Fitting an antibody to the helical face of a MIP18 family-like protein

This site on a MIP18 family-like domain-containing protein from Chloroflexota mixes oily leucines and valines with charged glutamate, aspartate and arginine side chains. A binder has to cover the nonpolar surface without burying those charges unpartnered.

Target sequence: MSLEATLREQILLRLVQVIDPETGVDVLRMQLVEDLEVDEATGTVSYRFRPSSPLCPLALSLATDIKHAIAGIPGVHQQHITVTNYVRAEDLTQIINQDEA

Starting antibody Fv: VH: QVQLVQSGAEVKKPGSSVKVSCKASGGSFSEHPISWVRQAPGQGLEWMGGILLLYDVTNYAQKFQGRVTITADESTSTAYMELSSLRSEDTAVYYCARKGSLSPDPDITEEDKIDIWGQGTTVTVSS VL: QSALTQPASVSASPGQSITISCTGTSSDIGLYDFVSWYQQHPGKAPKLLIFDVSKRPSGVSHRFSGSKSGNTASLTISGLQAEDEADYYCASLVGLVSEVFGTGTKVTVL

The two are predicted to dock like this:
Amino acid sequence: MSLEATLREQILLRLVQVIDPETGVDVLRMQLVEDLEVDEATGTVSYRFRPSSPLCPLALSLATDIKHAIAGIPGVHQQHITVTNYVRAEDLTQIINQDEA
Amino acid sequence: QVQLVQSGAEVKKPGSSVKVSCKASGGSFSEHPISWVRQAPGQGLEWMGGILLLYDVTNYAQKFQGRVTITADESTSTAYMELSSLRSEDTAVYYCARKGSLSPDPDITEEDKIDIWGQGTTVTVSS
Amino acid sequence: QSALTQPASVSASPGQSITISCTGTSSDIGLYDFVSWYQQHPGKAPKLLIFDVSKRPSGVSHRFSGSKSGNTASLTISGLQAEDEADYYCASLVGLVSEVFGTGTKVTVL
């Protein structure tokens, strides 16, 4: 019998550990991560990052914390992130999708 | 003081279905995973599946995929496990457990971090 | 993914200490710190002894302690008493709602 959690369940487990410092509540309960899709074969993870406020001063740090939590999971090789509900959504989307050097 | 009370013992014929209920007293029902675990006579604990309403997540052990359905009703704080196409080897005690919160928040109470188990429901499958 | 491996049985005399191993993989015990230990007396539901590898709920004796190293978690029972005779299970979360149980260990007090 196999009880191995799907990559999606592993991602969700990591994300409940990421706390929005303004509320003290995890990013999943805050609904900051939407439309999470996982391609198990390629290890590609896609989602929308939606700050709770268009002017959230922590948007970059939260997006980064989410990306890093997901990247720490074995089998995740690539993330495709779309930022919504943010005044600089296009800029943050470009920044957060850059490969880390 | 969270308590889980399960429905009573059942005797079933092969090929039928059973639906066991698990009613939680106390708050925060939707915020905790509810696991279903069974134990055949003289055997160990076997995870069947779980549900977490807050994030709309349900998953099943591959062994039971296609035969088990786990649901929950927040308004009554009750979880359900239905097992279909019963066989004699499904004779077991079926437990529900409310799992502790996974939050790293240091202010979360101990009551929310610990697991609470139901009393168990004996299901006997015989012809 | 296979069940976590525990010894089938462990026995010792009153007052002694015992350690029960729970061996998994880098995908469960080695990856997460969500390890629990349960005590089960005959005919009873499991009772939580340890959560998050080493944390003890209020009301659980300080004689129970938990730890892990690599892919192996351990439960130690010090000052063994007659009422400690029971079955013991480890479990690890492997996903938000998904978990894997150990094979179980029968502890006998001689």
């Amino acid at each position: 019998m196999s009880l191995e959690a799907t990559l999606r369940e592993q991602i969700l487990l990591r994300l409940v550990q990421v706390i929005d410092p303004e509320t003290g509540v995890d990013v999943l309960r805050m609904q900051l991560v939407e439309d999470l899709e996982v391609d198990e074969a390629t290890g590609t993870v896609s989602y929308r990052f939606r700050p709770s406020s268009p002017l959230c001063p922590l948007a970059l740090s939260l997006a980064t914390d989410i990306k890093h939590a997901i990247a720490g999971i074995p089998g995740v090789h690539q993330q495709h992130i779309t930022v919504t509900n943010y005044v600089r959504a296009e800029d943050l989307t470009q920044i957060i999708n850059q490969d880390e050097a | 003081q969270v308590q889980l009370v399960q429905s009573g013992a059942e005797v079933k014929k092969p090929g039928s279905s059973v639906k066991v209920s698990c009613k939680a007293s106390g708050g925060s029902f939707s915020e905790h995973p509810i696991s279903w675990v069974r134990q055949a006579p003289g055997q160990g604990l076997e995870w069947m599946g779980g549900i977490l309403l807050l994030y709309d997540v349900t998953n099943y052990a591959q062994k039971f995929q296609g035969r088990v359905t786990i649901t929950a009703d927040e308004s009554t704080s009750t979880a359900y496990m239905e097992l279909s196409s019963l066989r004699s080897e499904d004779t077991a005690v079926y437990y529900c457990a409310r799992k502790g919160s996974l939050s790293p928040d240091p202010d979360i109470t101990e009551e929310d971090k610990i697991d609470i188990w139901g009393q168990g429901t004996t299901v006997t499958v015989s012809s | 993914q296979s069940a976590l491996t525990q010894p089938a049985s462990v026995s010792a005399s009153p007052g002694q200490s015992i350690t029960i191993s729970c061996t998994g993989t880098s995908s469960d015990i080695g990856l997460y710190d969500f390890v629990s230990w349960y005590q089960q007396h005959p005919g009873k539901a499991p009772k939580l002894l340890i959560f998050d590898v080493s944390k003890r709920p209020s009301g659980v004796s300080h004689r129970f302690s938990g730890s892990k190293s690599g892919n192996t978690a351990s439960l130690t029972i010090s000052g063994l008493q007659a009422e400690d005779e029971a079955d013991y299970y480890c479990a690890s979360l492997v996903g938000l709602v998904s978990e894997v149980f150990g094979t179980g260990t029968k502890v006998t007090v001689l």

All structures and outcomes here come from computation, not from experiment. Residues are numbered sequentially along each chain, not by an antibody scheme. Each mutant is built on the best design so far, initially the starting Fv.

The first mutant is heavy-chain p.Tyr55Ser + light-chain p.Ser98Glu. The tyrosine lies against target Val16 and Leu28 and hydrogen-bonds to Asp26, while the serine contacts target Ala5 and hydrogen-bonds to Glu9. Predicted target engagement is greatly reduced relative to the start, and no reliable pose emerges. Losing the ring or placing an acid beside Glu9 could each be responsible.

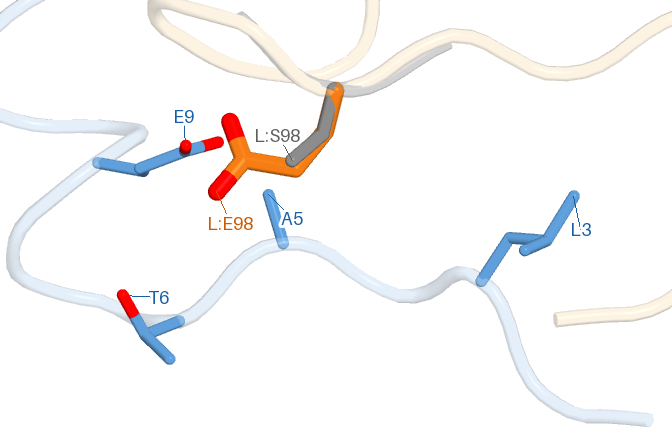
Light-chain p.Ser98Glu is overlaid on the earlier pose near target Ala5 and Glu9, with the old side chain gray, the new one orange and target residues blue. Each close-up shows one of several predicted models, with close polar atoms joined by dashes; the description keeps to bonds found in a majority of the models.

Heavy-chain p.Leu54Gln + light-chain p.Gly95Val alters a leucine that grazes target Arg29 and a glycine that brushes target Ala5, Glu9 and Leu13. For this mutant, we'd expect binding to be much weaker than the starting design's. The antibody cannot be placed with confidence. Branched valine may crowd the helix, though its effect is not separated from glutamine's.

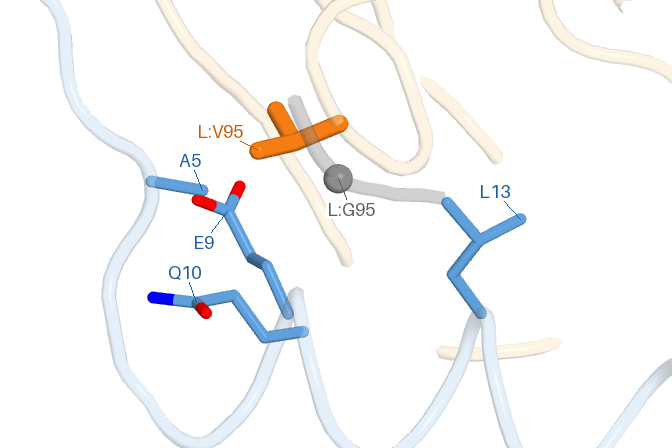
Light-chain p.Gly95Val is shown with target Ala5, Glu9, Gln10 and Leu13.

Light-chain p.Tyr32Pro + p.Gly95Phe changes the same glycine and a tyrosine resting on target Leu13. If the pair is introduced, the predicted verdict for binding is severe impairment, with no dependable pose. Proline removes an aromatic contact and restricts the backbone, while phenylalanine adds bulk, and either could disrupt the fit.

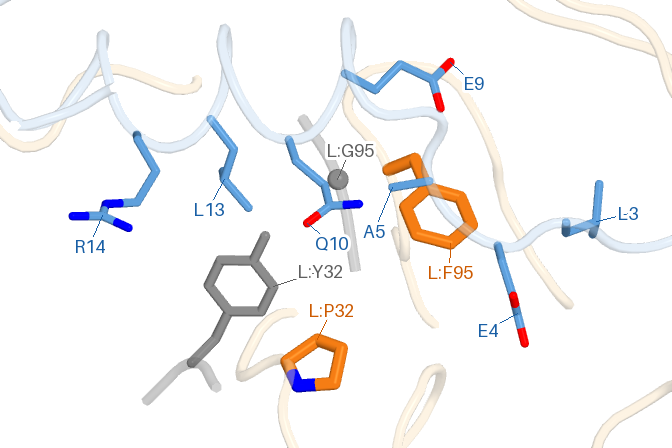
Light-chain p.Tyr32Pro + p.Gly95Phe is shown with target Ala5, Glu9, Leu13 and Arg14.

Light-chain p.Tyr32Ser + p.Leu96His replaces that tyrosine again, along with a leucine that contacts target Leu12 and Val16 and hydrogen-bonds through its backbone to Glu9. Modelled engagement falls sharply relative to the start, leaving the pose uncertain. Both new side chains are more polar, so they may cover the oily patch poorly.

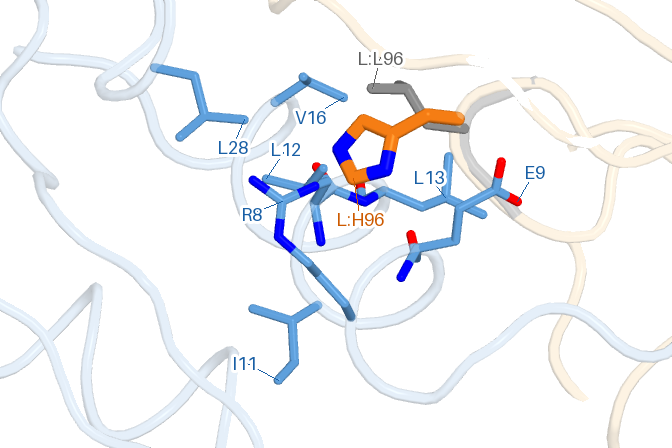
Light-chain p.Leu96His is overlaid on the earlier pose near target Glu9, Leu12, Leu13 and Val16.

Light-chain p.Gly95Tyr changes only the glycine skimming target Ala5, Glu9 and Leu13. We'd expect this mutant to bind far more weakly than the starting Fv, and no convincing pose is found. A large side chain here is enough to cause the loss, plausibly because the loop runs too close to the helix.

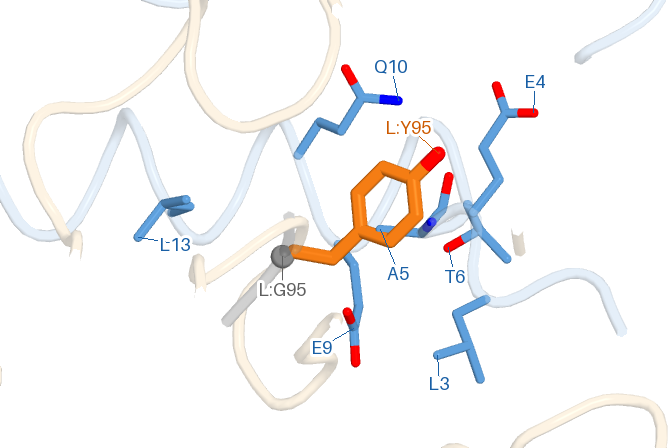
Light-chain p.Gly95Tyr is overlaid on the earlier pose near target Ala5, Glu9, Gln10 and Leu13.

Heavy-chain p.Leu102Tyr replaces a CDR-H3 leucine that leans on target Leu13. With this replacement, the predicted verdict for binding is improvement. Tyrosine keeps the Leu13 contact and also reaches Val16, suggesting that its ring spans more of the nonpolar helix face. This mutant becomes the best design so far.

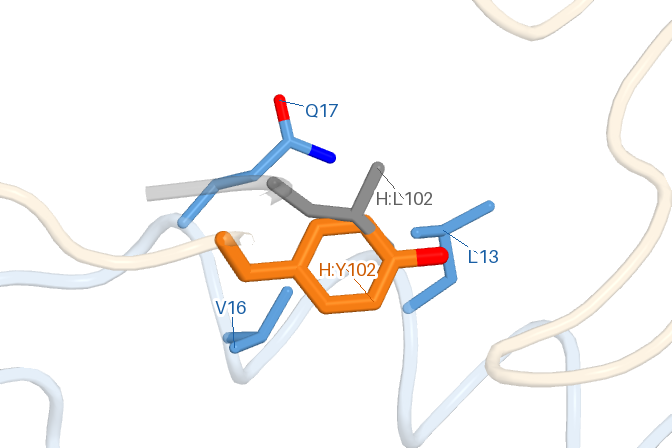
Heavy-chain p.Leu102Tyr is shown with target Leu13, Val16 and Gln17.

Light-chain p.Gly95Ala adds a methyl group where glycine now lightly meets target Glu9, Gln10 and Leu13. Predicted engagement is greatly reduced relative to the best design so far. Alanine presses against target Ala5 and Glu9, the pose shifts, and light-chain Leu96 and Val97 each lose a backbone hydrogen bond to Glu9. Given the larger replacements too, this loop seems to need glycine's small size or backbone freedom.

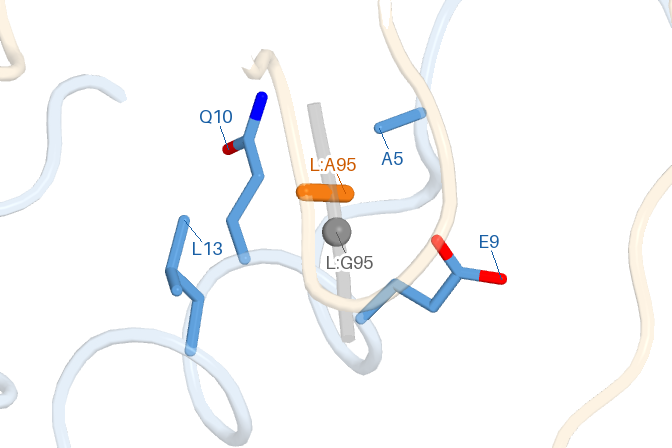
Light-chain p.Gly95Ala is shown with target Ala5, Glu9, Gln10 and Leu13.

Heavy-chain p.Leu54Tyr enlarges the CDR-H2 residue that just reaches target Arg29. We'd expect binding on par with the best design so far. The ring settles against Arg29 and contacts form elsewhere with target Glu9 and Val25, but heavy-chain Tyr55 loses its interactions with target Val16, Asp26 and Arg29. Gains and losses appear to cancel, and the replacement is not kept.

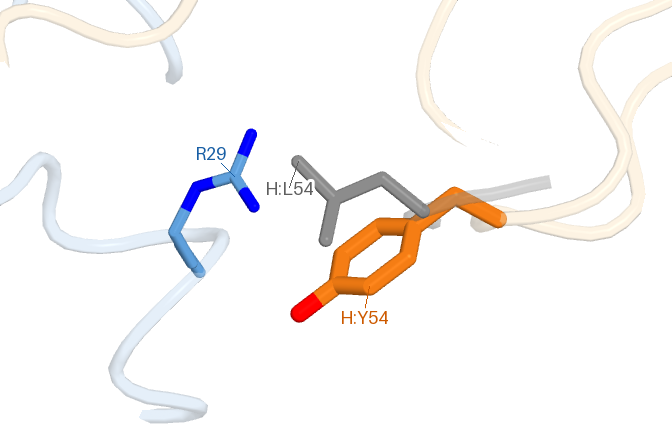
Heavy-chain p.Leu54Tyr is shown with target Arg29.

Light-chain p.Leu96Lys puts a charge in place of the leucine that covers target Leu12 and Val16 and holds Glu9 through backbone hydrogen bonds. The computed verdict for binding is essentially no change. However, the antibody adopts a different pose, with lysine only glancing off target Val16, Asp26 and Arg29. The tie therefore does not show that lysine suits the original hydrophobic spot, and leucine stays.

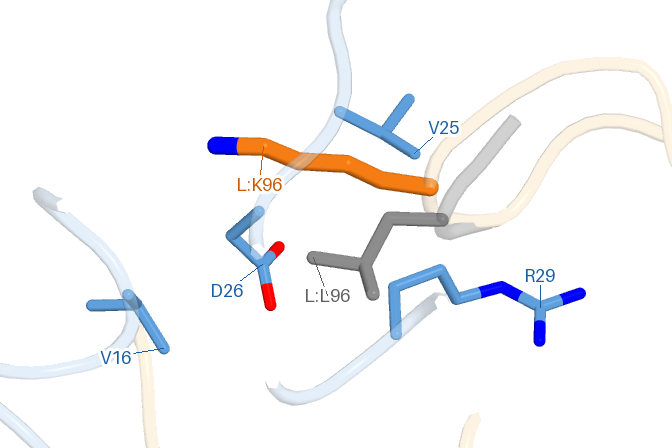
Light-chain p.Leu96Lys is shown near target Val16, Asp26 and Arg29, with the old binder overlaid on the new pose.

Heavy-chain p.Glu31Asp + p.Ser103Glu shortens a glutamate salt-bridged to target Arg29 and makes an acid of a serine that scarcely contacts the same arginine. Predicted engagement is comparable to the best design so far. The new aspartate has no stable contact, and the new glutamate only brushes Arg29. Backbone hydrogen bonds gained elsewhere, to target Glu4 and Arg29, may offset the loss of the bridge and of several heavy-chain Tyr55 contacts. Neither replacement is retained.

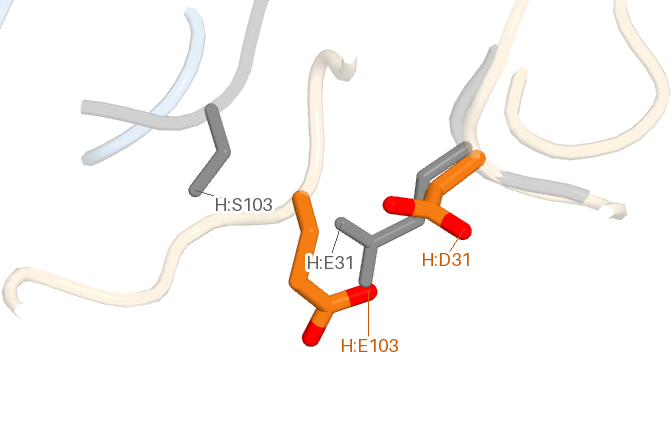
Heavy-chain p.Glu31Asp + p.Ser103Glu is shown with the old binder overlaid on the new pose and no target residue near enough to draw.

Light-chain p.Leu31Arg replaces a CDR-L1 leucine lying against target Ile73 and Pro74. For this mutant, we'd expect stronger binding than for the best design so far. Arginine keeps the Pro74 contact but approaches target Arg14, a like charge, so local chemistry does not explain the gain. An accompanying shift in pose might: heavy-chain Tyr55 trades its target Val16, Asp26 and Arg29 contacts for a backbone hydrogen bond to Arg8, while heavy-chain Val57 and Pro104 meet target Glu9 and Gln31, respectively. The replacement is carried forward.

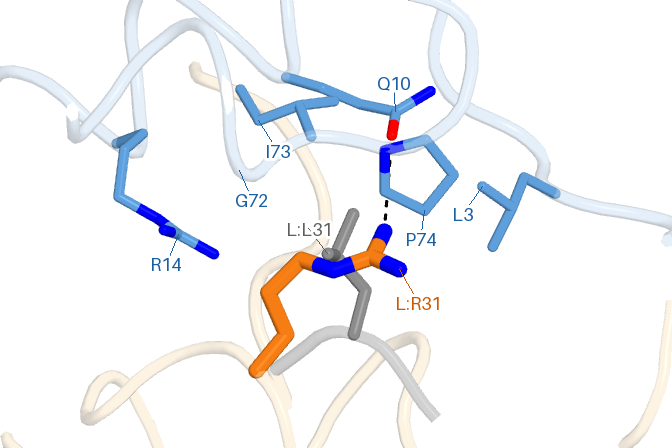
Light-chain p.Leu31Arg is shown with target Gln10, Arg14, Ile73 and Pro74.

Light-chain p.Val97Asn alters a CDR-L3 residue whose backbone hydrogen-bonds to target Glu9. If it is introduced, the predicted verdict for binding is major impairment, and no trustworthy pose remains. Asparagine offers the same backbone groups but prefers different conformations, so valine may help hold the loop in shape.

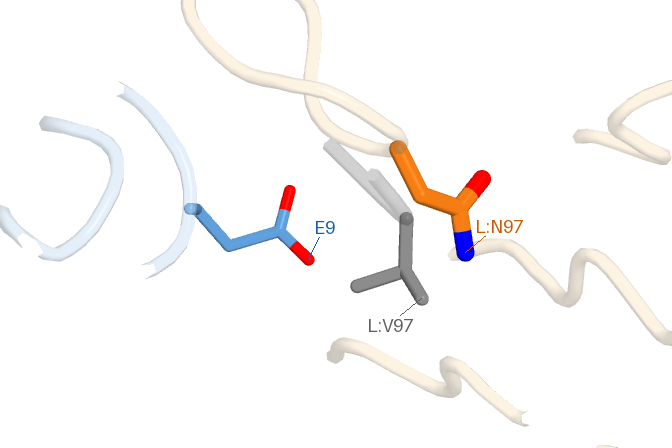
Light-chain p.Val97Asn is shown with target Glu9.

Heavy-chain p.Pro33Ala + p.Ser101Asp changes residues in CDR-H1 and CDR-H3, neither in consistent contact with the target. Modelled engagement is improved relative to the best design so far. The aspartate forms a salt bridge with target Arg29, while the alanine finds no steady partner. Heavy-chain Ser103 gains contacts with target Asp26 and Arg29, although heavy-chain Tyr102 lets go of target Val16. Charge pairing is a plausible cause, but removing proline could also help. Both replacements are kept.

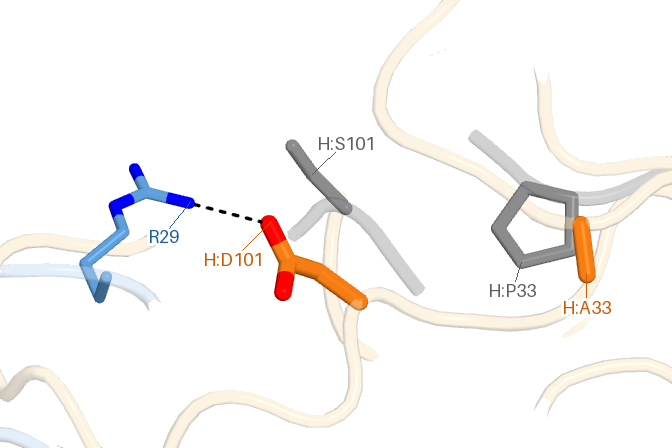
Heavy-chain p.Pro33Ala + p.Ser101Asp is shown with target Arg29.

Heavy-chain p.Asp107Phe puts an aromatic ring in place of a CDR-H3 acid with no lasting target contact. We'd expect much weaker binding than for the best design so far. Phenylalanine finds no partner either, yet the loop's contacts rearrange, gaining at target Leu13 and Gln17 and losing packing at Asp26 and Arg29. The aspartate may support the loop's conformation, though the contacts do not explain so large a drop.

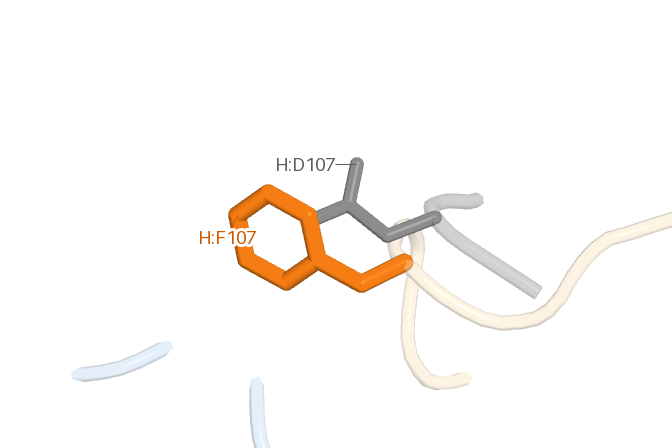
Heavy-chain p.Asp107Phe is shown with the old binder overlaid on the new pose and no target residue near enough to draw.

Heavy-chain p.Asp105Gly removes a CDR-H3 side chain that rests on target Val25. The predicted verdict for binding is impairment. Glycine only skims target Ile19 and Gly24, and despite some new contacts, the loop again loses packing at target Asp26 and Arg29. The missing side chain or added flexibility may be responsible, and aspartate stays.

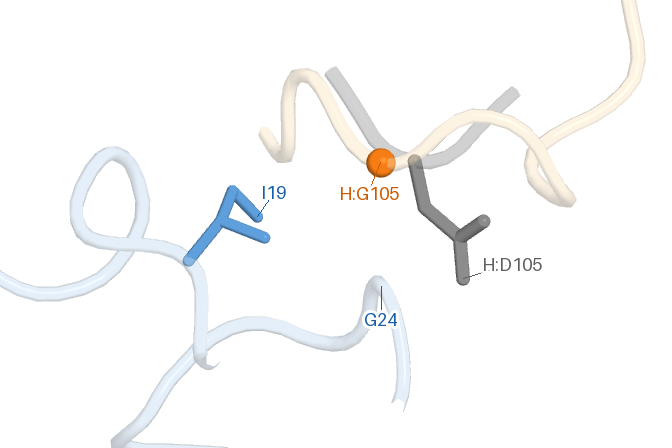
Heavy-chain p.Asp105Gly is shown near target Ile19 and Gly24, with the old binder overlaid on the new pose.

The best design overall combines heavy-chain p.Pro33Ala + p.Ser101Asp + p.Leu102Tyr with light-chain p.Leu31Arg, and it is predicted to bind far better than the starting Fv, with a confidently modelled interface.

Final sequence: VH: QVQLVQSGAEVKKPGSSVKVSCKASGGSFSEHAISWVRQAPGQGLEWMGGILLLYDVTNYAQKFQGRVTITADESTSTAYMELSSLRSEDTAVYYCARKGDYSPDPDITEEDKIDIWGQGTTVTVSS VL: QSALTQPASVSASPGQSITISCTGTSSDIGRYDFVSWYQQHPGKAPKLLIFDVSKRPSGVSHRFSGSKSGNTASLTISGLQAEDEADYYCASLVGLVSEVFGTGTKVTVL

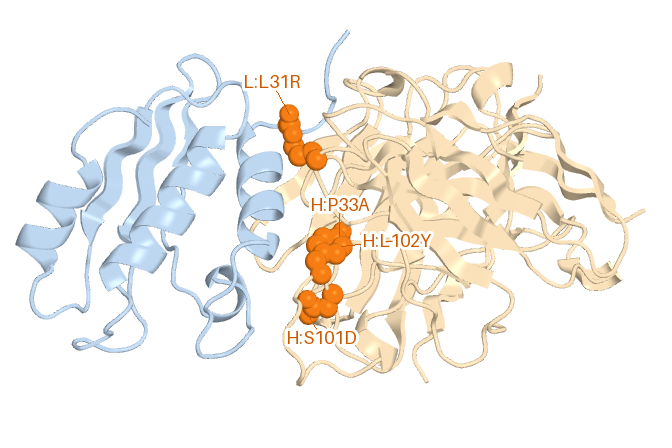
The final complex is shown with the target pale blue, the binder pale orange and side chains that differ from the start as orange spheres.

The predictions favor a close fit of CDR-L3 around target Glu9, which takes hydrogen bonds from the backbone of light-chain Leu96, Val97 and Ser98, assisted by the serine hydroxyl and heavy-chain Asn59. Light-chain position 95 is best left as glycine and 97 as valine. The neighboring patch of target Leu12, Leu13 and Val16 suits nonpolar or aromatic cover, supplied by light-chain Tyr32, Phe34, Leu93 and Leu96, while heavy-chain Tyr55 covers target Leu28.

In CDR-H3, the favored arrangement has an acid at heavy-chain 101 facing target Arg29, a hydroxyl at 103 bonding to target Asp26, and heavy-chain Pro104 and Asp105 against target Ile19 and Val25. Tyrosine at heavy-chain 102 is also favored, although its initial contacts do not persist, as is arginine at light-chain 31, which ends up hydrogen-bonded to target Gln10. The predictions argue against adding bulk at light-chain 95, stripping hydrophobic cover from the helix, and assuming that a residue without target contacts, such as heavy-chain Asp107, is free to change.